# Side-chain replacements in a nanobody against a Bacillota AAA domain-containing protein

A phenylalanine set among aspartates and glutamates distinguishes one largely helical face of the target, an AAA domain-containing protein from Bacillota. A nanobody modelled on this face meets hydrophobic and acidic surfaces side by side.

Target sequence: MIKAIENALKSMGQRKVLFIIGDHLIGKTKLIKEFLKNNYGEENIHKHYIDVGIYIKDRVNKGYLDTYEIYPEEFKADAEVFFKELVDEKYNDSNIIVFDHMEFLLSEKYTGWIRILDKKAMEENTAIVIVPSEYKDSLPLRAYKYIEM

Starting nanobody: EVQLVESGGGLVQPGGSLRLSCAASGFTFKYYNMYWVRQAPGKGLEWVATIVSVSDSTYYVDSVKGRFTISRDNAKKSLYLQMNSLRAEDTAVYYCARRDFVRVGGKLYRDPTIYRGQGTLVTVSS

Computed backbone of the complex, before any changes:
Amino acid sequence: MIKAIENALKSMGQRKVLFIIGDHLIGKTKLIKEFLKNNYGEENIHKHYIDVGIYIKDRVNKGYLDTYEIYPEEFKADAEVFFKELVDEKYNDSNIIVFDHMEFLLSEKYTGWIRILDKKAMEENTAIVIVPSEYKDSLPLRAYKYIEM
Amino acid sequence: EVQLVESGGGLVQPGGSLRLSCAASGFTFKYYNMYWVRQAPGKGLEWVATIVSVSDSTYYVDSVKGRFTISRDNAKKSLYLQMNSLRAEDTAVYYCARRDFVRVGGKLYRDPTIYRGQGTLVTVSS
Repeated sequence: MIKAIENALKSMGQRKVLFIIGDHLIGKTKLIKEFLKNNYGEENIHKHYIDVGIYIKDRVNKGYLDTYEIYPEEFKADAEVFFKELVDEKYNDSNIIVFDHMEFLLSEKYTGWIRILDKKAMEENTAIVIVPSEYKDSLPLRAYKYIEM
Repeated sequence: EVQLVESGGGLVQPGGSLRLSCAASGFTFKYYNMYWVRQAPGKGLEWVATIVSVSDSTYYVDSVKGRFTISRDNAKKSLYLQMNSLRAEDTAVYYCARRDFVRVGGKLYRDPTIYRGQGTLVTVSS
């Protein structure tokens, strides 16, 4: 699996967004961290890896919880703003970033967060996005490379 | 000063359509998420739709999905709501709204303050 990631990264064109798709608990996070360790060293994993779920949860203030509980789709809209901020910050650290735990942004209908990544890919950056299998059919996979675990 | 002016409301039969407009001034429109909210008679504010400034992604409350379309024109500093297949329960005053994000301790949070206009009345009745 690590070699498949390496080969996919070498074969990508200018749209450098790679999806890694697999069921929950199949070890996607463990796999990607081993890939990062092998390619960049254990001490540099933090420069390349981000838990998007933790990042966004940290920005949900108790004073706003009632609105989000009543209107969860409004929360997804706000999550795109938080994601844009995150993406801008992380690509200052490195030109290849792994985005894990994307569930707050994943939707059968809404793919605006992919356009945020595409803009960074046009700036010589690469994204690896970890996605649970139940969201596979909502992704524009005809336009992107992906690996199914 | 932030100003939002809604227009396009009126009386329409069930199944009809309306297009609401919102003219924005006093801020750099293209940098802000924009919202439609509504208030039915005797009810609180209900979120209807959001268009995200960074991606133009659109989000809707379940009761209007497939019937309403939010859009924006950044050059005209205008926000729109196309409402199709209108129902009696859509009767409300509709407000164009802006909400901000604030930075507290280096982290970005949603400001609970809402900027809105005076609203435009939509009445859906036989």

Every structure, and every gain, loss or unchanged result, is estimated by computation rather than measured. Numbering runs sequentially along each chain, not by an antibody scheme. Each round modifies the reference, the best design so far, and is compared with it.

## Round 1: Asn33 to Ser and Val52 to Lys

Replacing Asn33 with Ser and Val52 with Lys is predicted to impair binding severely. In the reference, Asn33 (CDR1) grazes target Val81 and Val52 (CDR2) rests against target Ala77; the variant cannot be placed reliably. A long, charged lysine may suit that small nonpolar contact poorly, although neither replacement is isolated.

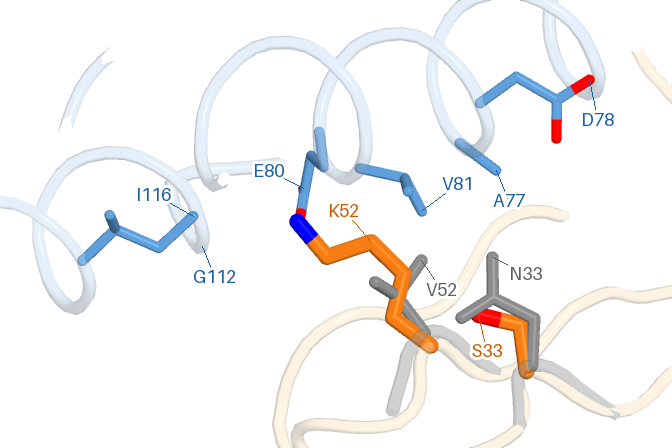
Val52 to Lys and Asn33 to Ser are overlaid on the earlier pose, with old side chains gray, new ones orange and target residues, including Ala77 and Val81, blue. Here and below, any dashes link polar atoms that lie close in one sampled model; the text counts only contacts that most of the models share.

## Round 2: Phe101 to Asn

Phe101 to Asn, in CDR3, scores below the reference. The original ring lies against target Asp78, Val81 and Phe82. The variant's pose is uncertain, but a small amide probably cannot cover this partly hydrophobic patch.

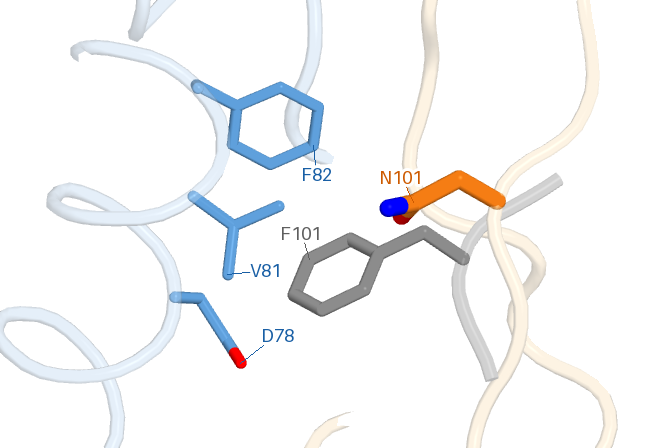
Phe101 to Asn is shown with target Asp78, Val81 and Phe82.

## Round 3: Ser55 to Asp and Thr58 to Ala

Together, Ser55 to Asp and Thr58 to Ala in CDR2 are predicted to impair binding. Ser55 hydrogen-bonds to target Glu80, touches Gly112 and makes a backbone hydrogen bond to Arg115, whereas Thr58 only brushes target Tyr110. No dependable pose emerges, possibly because the aspartate repels Glu80.

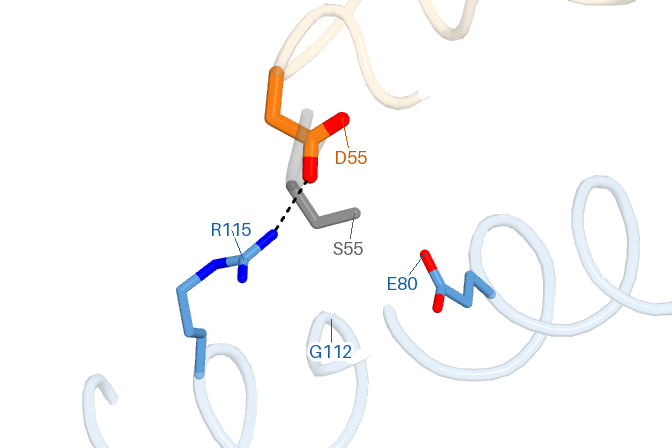
Ser55 to Asp is shown with target Glu80, Gly112 and Arg115.

## Round 4: Tyr59 to Asn

Tyr59 to Asn, in CDR2, scores above the reference and is carried forward. The tyrosine lies along target Glu73, Lys76, Ala77 and Glu80, hydrogen-bonding to the last; the asparagine instead meets target Tyr110. The pose shifts: binder Asn33 gains hydrogen bonds to target Asp78 and the Ala77 backbone, while some framework contacts disappear. The gain may owe more to this repositioning than to the amide itself.

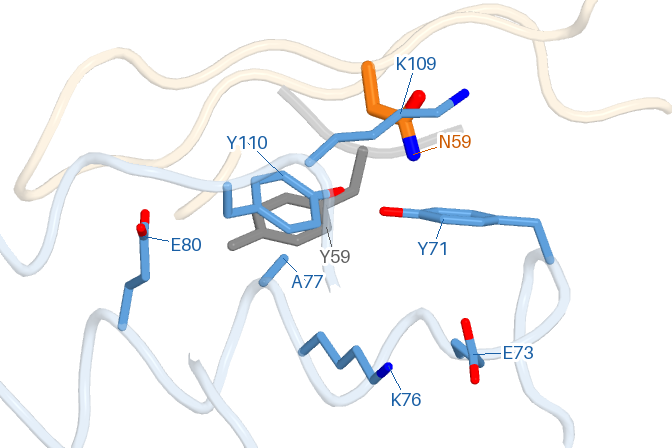
Tyr59 to Asn is shown with target Glu73, Lys76, Glu80 and Tyr110.

## Round 5: Asn33 to Tyr

With Asn33 changed to Tyr, the design scores far below the reference. The asparagine that bonds to target Ala77 and Asp78 is gone, and the model gives no trustworthy placement from which to judge the ring.

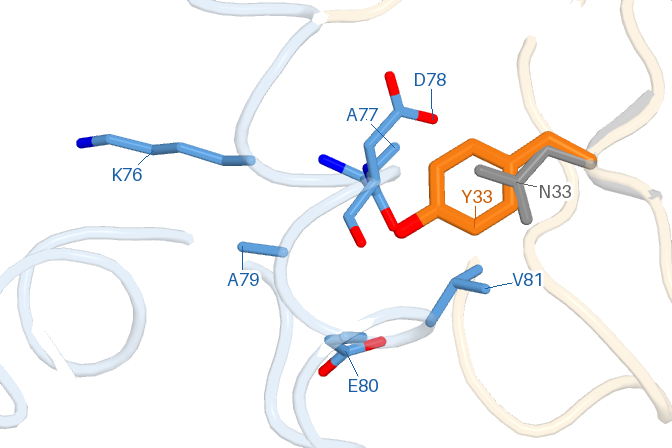
Asn33 to Tyr is overlaid on the earlier pose near target Ala77 and Asp78.

## Round 6: Phe29 to Asn and Asn33 to Tyr

Combining Phe29 to Asn with Asn33 to Tyr is predicted to improve binding, and both enter the reference. Tyr33 fits against target Glu74, Ala77 and Asp78, hydrogen-bonding to both acids. Binder Tyr31 gains contact with target Val81, Lys84 and Glu85, while binder Tyr35 leaves target Tyr71 and Glu74.

Only Asn29 separates this variant from the previous one, yet position 29 has no stable target contact before or after. It may act indirectly, through the shape of CDR1.

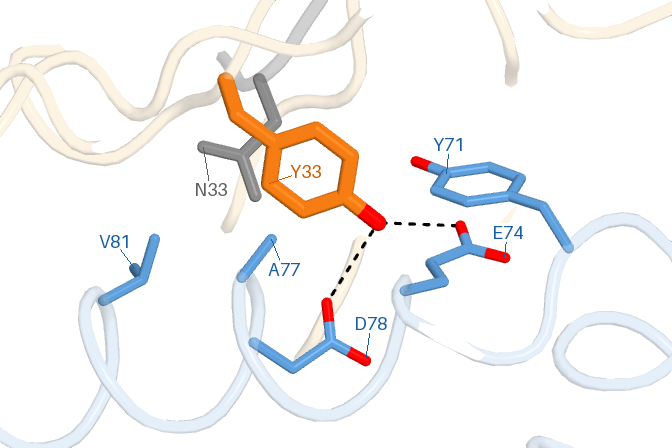
Asn33 to Tyr is shown with target Glu74, Ala77 and Asp78.

## Round 7: Ser55 to Ala and Leu108 to Arg

The pairing of Ser55 to Ala with Leu108 to Arg scores far below the reference. Alanine lacks the hydroxyl that bonds to target Glu80. Leu108, in CDR3, leans on target Glu85 and makes a backbone hydrogen bond to it. Arginine might seem suited to that acid, but the pose is unresolved and the two effects cannot be separated.

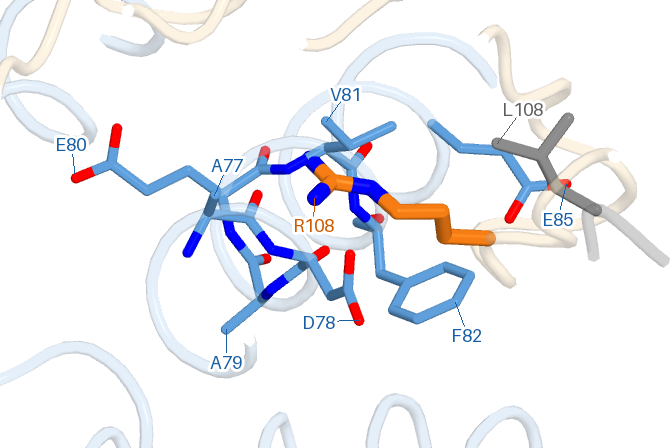
Leu108 to Arg is overlaid on the earlier pose near target Val81, Phe82 and Glu85.

## Round 8: Tyr33 to Arg and Ser55 to Trp

Tyr33 to Arg with Ser55 to Trp is predicted to impair binding greatly. The side chains that bond to target Glu74, Asp78 and Glu80 are replaced, and no convincing complex results. Tryptophan may be too bulky beside target Gly112, or arginine may fail to reproduce the ring's packing.

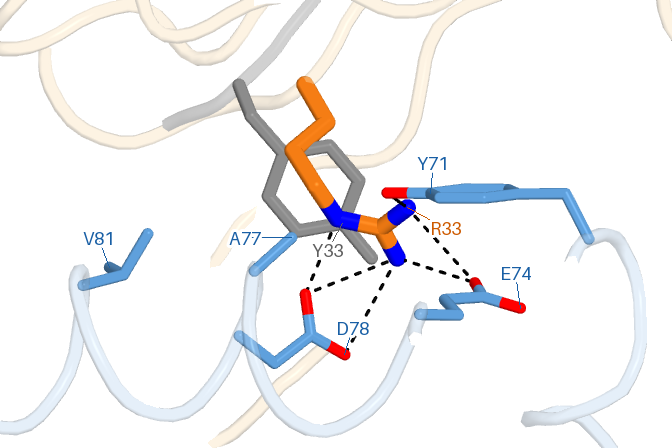
Tyr33 to Arg is shown with target Glu74, Ala77 and Asp78.

## Round 9: Lys107 to His and Leu108 to Glu

Changing Lys107 to His and Leu108 to Glu gives a design that scores far below the reference. Its placement is doubtful, but charge offers a likely explanation. A mostly neutral histidine would weaken the salt bridge from position 107 to target Asp58, and glutamate would bring a like charge near target Glu85.

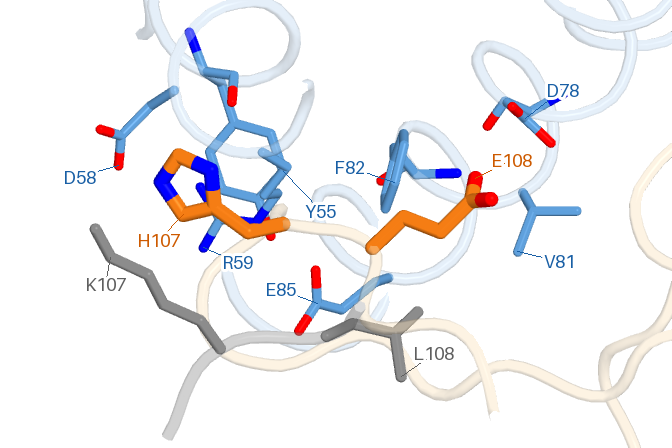
Leu108 to Glu and Lys107 to His are overlaid on the earlier pose near target Asp58, Phe82 and Glu85.

## Round 10: Tyr33 to Leu and Val54 to Thr

Tyr33 to Leu and Val54 to Thr are jointly predicted to impair binding sharply. Leu33 keeps contact with target Ala77 but loses Glu74 and Asp78, and Thr54, in CDR2, keeps target Lys84 but loses Val81. Binder Tyr31 also parts from target Lys84 and Glu85, suggesting a cumulative loss of packing.

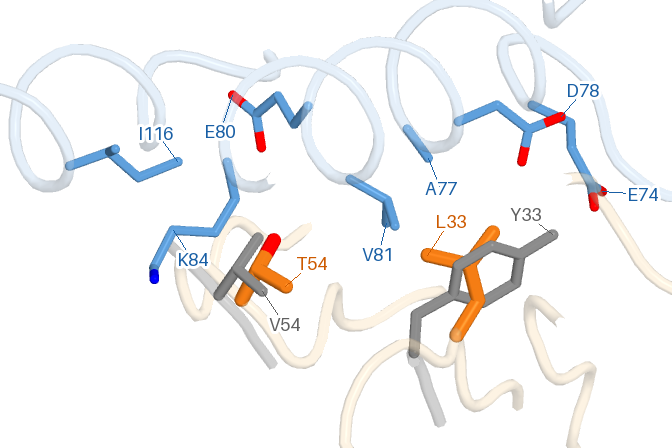
Tyr33 to Leu and Val54 to Thr are shown with target Ala77, Asp78, Val81 and Lys84.

## Round 11: Asn59 to Tyr

Reverting Asn59 to Tyr scores about level with the reference, which is retained. Packing and a hydrogen bond with target Tyr110 are exchanged for contact with target Lys76 and a hydrogen bond to Glu80. The earlier advantage of asparagine apparently depends on the surrounding sequence.

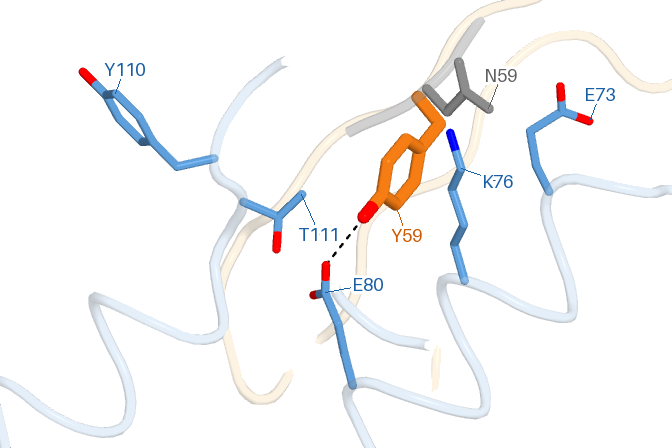
Asn59 to Tyr is shown with target Lys76, Glu80 and Tyr110.

## Round 12: Arg99 to Lys and Arg110 to Tyr

Arg99 to Lys with Arg110 to Tyr, both in CDR3, scores far below the reference. Both arginines form salt bridges with target Glu74, and Arg110 also pairs with target Asp78 and hydrogen-bonds to Thr67. Lys99 merely skims Asp78, while the new tyrosine settles against target Tyr64, Asp78 and Phe82. Such packing seems a poor substitute for charge pairing.

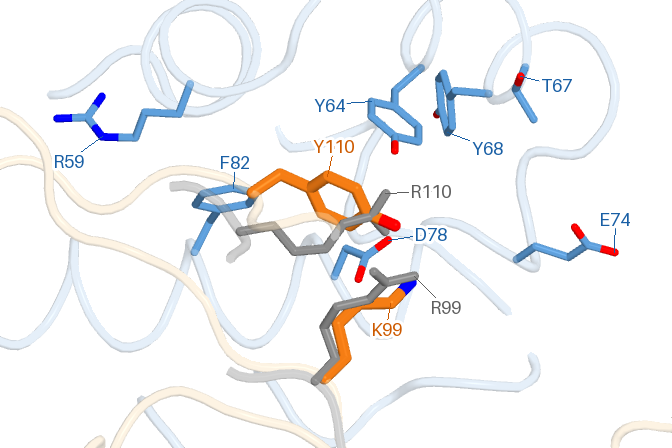
Arg110 to Tyr and Arg99 to Lys are shown with target Tyr64, Glu74, Asp78 and Phe82.

## Round 13: Tyr33 to Val and Ser55 to Ile

Tyr33 to Val with Ser55 to Ile leaves predicted binding essentially unchanged, and neither is kept. Val33 touches only target Ala77, while Ile55 trades the serine's hydrogen bonds for packing against target Glu80, Lys84 and Ile116. That packing, and a restored hydrogen bond from binder Tyr35 to target Glu74, may offset the losses.

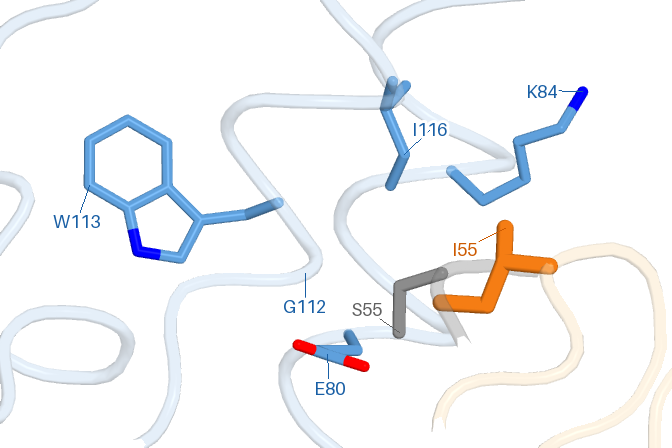
Ser55 to Ile is shown with target Glu80, Lys84 and Ile116.

## Round 14: Arg110 to Tyr

On its own, Arg110 to Tyr is predicted to impair binding severely. The variant has no well-defined pose even with Arg99 intact, which supports the inference that Arg110's salt bridges to target Glu74 and Asp78 anchor CDR3.

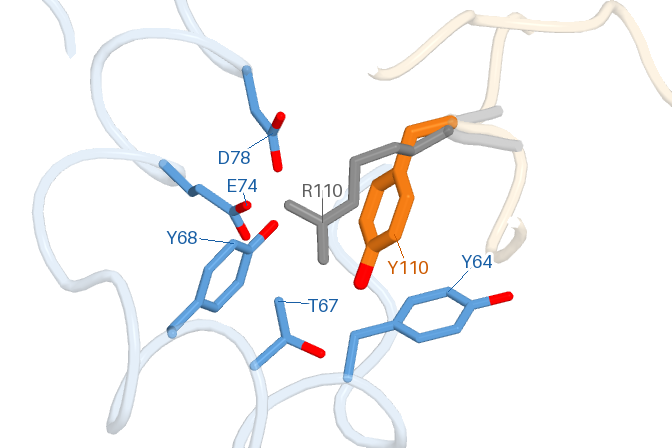
Arg110 to Tyr is shown with target Tyr64, Thr67, Glu74 and Asp78.

## Round 15: Asn59 to Tyr and Arg103 to Tyr

Asn59 to Tyr combined with Arg103 to Tyr scores above the reference, and both are adopted. Tyr59 contacts target Lys76 and Tyr110 and hydrogen-bonds to Glu80. In CDR3, Tyr103 stays against target Glu85, with a hydrogen bond replacing the salt bridge. Binder Tyr33 loses target Glu74. Since Tyr59 alone is neutral, Tyr103 appears to supply the gain in this background, though the contacts do not show why.

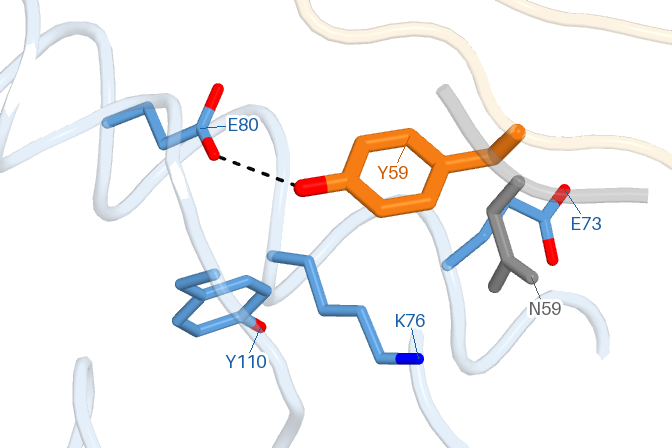
Asn59 to Tyr is shown with target Glu73, Lys76, Glu80 and Tyr110.

## Round 16: Asp56 to Arg and Leu108 to Gln

With Asp56 changed to Arg and Leu108 to Gln, the design scores far below the reference. Asp56, in CDR2, scarcely reaches target Arg115, while Leu108 now rests on target Phe82 and Glu85. The variant's position is unclear; repulsion from Arg115 and lost hydrophobic contact are both plausible causes.

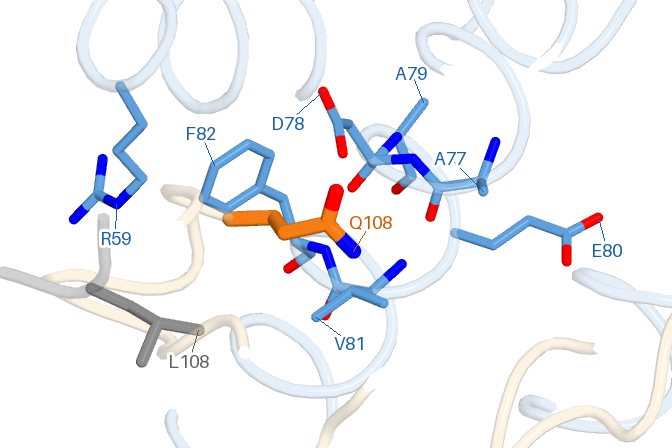
Leu108 to Gln is overlaid on the earlier pose near target Val81 and Phe82.

## Round 17: Leu108 to Thr

Leu108 to Thr is predicted to impair binding greatly. Threonine hydrogen-bonds to target Glu85 but no longer reaches Phe82. Binder Tyr103 loses its bond to Glu85, and binder Lys30 its salt bridge to target Asp88. Leucine's nonpolar bulk probably matters, consistent with every other variant at this position.

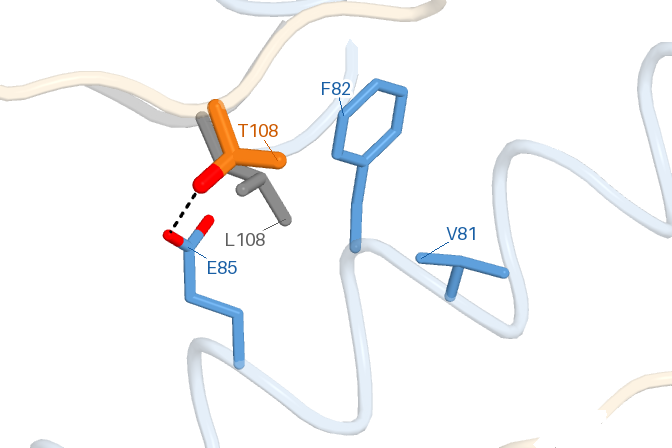
Leu108 to Thr is shown with target Val81, Phe82 and Glu85.

## What the target wants from a binder

The best design comes from round 15 and scores far above the start. It carries Phe29 to Asn, Asn33 to Tyr and Arg103 to Tyr, with Tyr59 restored, and its interface is predicted with moderate confidence.

Final sequence: EVQLVESGGGLVQPGGSLRLSCAASGFTNKYYYMYWVRQAPGKGLEWVATIVSVSDSTYYVDSVKGRFTISRDNAKKSLYLQMNSLRAEDTAVYYCARRDFVYVGGKLYRDPTIYRGQGTLVTVSS

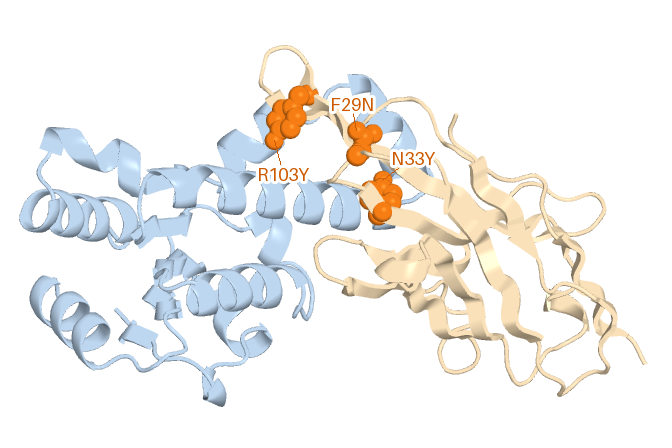
The final complex shows the target in pale blue and the binder in pale orange, with side chains that differ from the start as orange spheres.

The predictions favor a CDR3 that answers both the charge and the hydrophobicity of this face. Binder Arg110 pairs with target Glu74 and Asp78, while binder Phe101 and Leu108 cover target Phe82; single replacements support each. Binder Arg99 and Lys107 add salt bridges, although neither is tested alone. Not every acid needs a cation, since tyrosine is favored at binder position 103, beside target Glu85.

In the binder's other loops, Tyr33 is favored when Asn29 accompanies it, position 59 accepts tyrosine or asparagine, and Val33 with Ile55 roughly matches Tyr33 with Ser55. The predictions disfavor polar replacements at binder positions 101 and 108 and the loss of Arg110. More tentatively, because the evidence comes from paired replacements, they discourage placing like charges beside target Glu80, Glu85 or Arg115.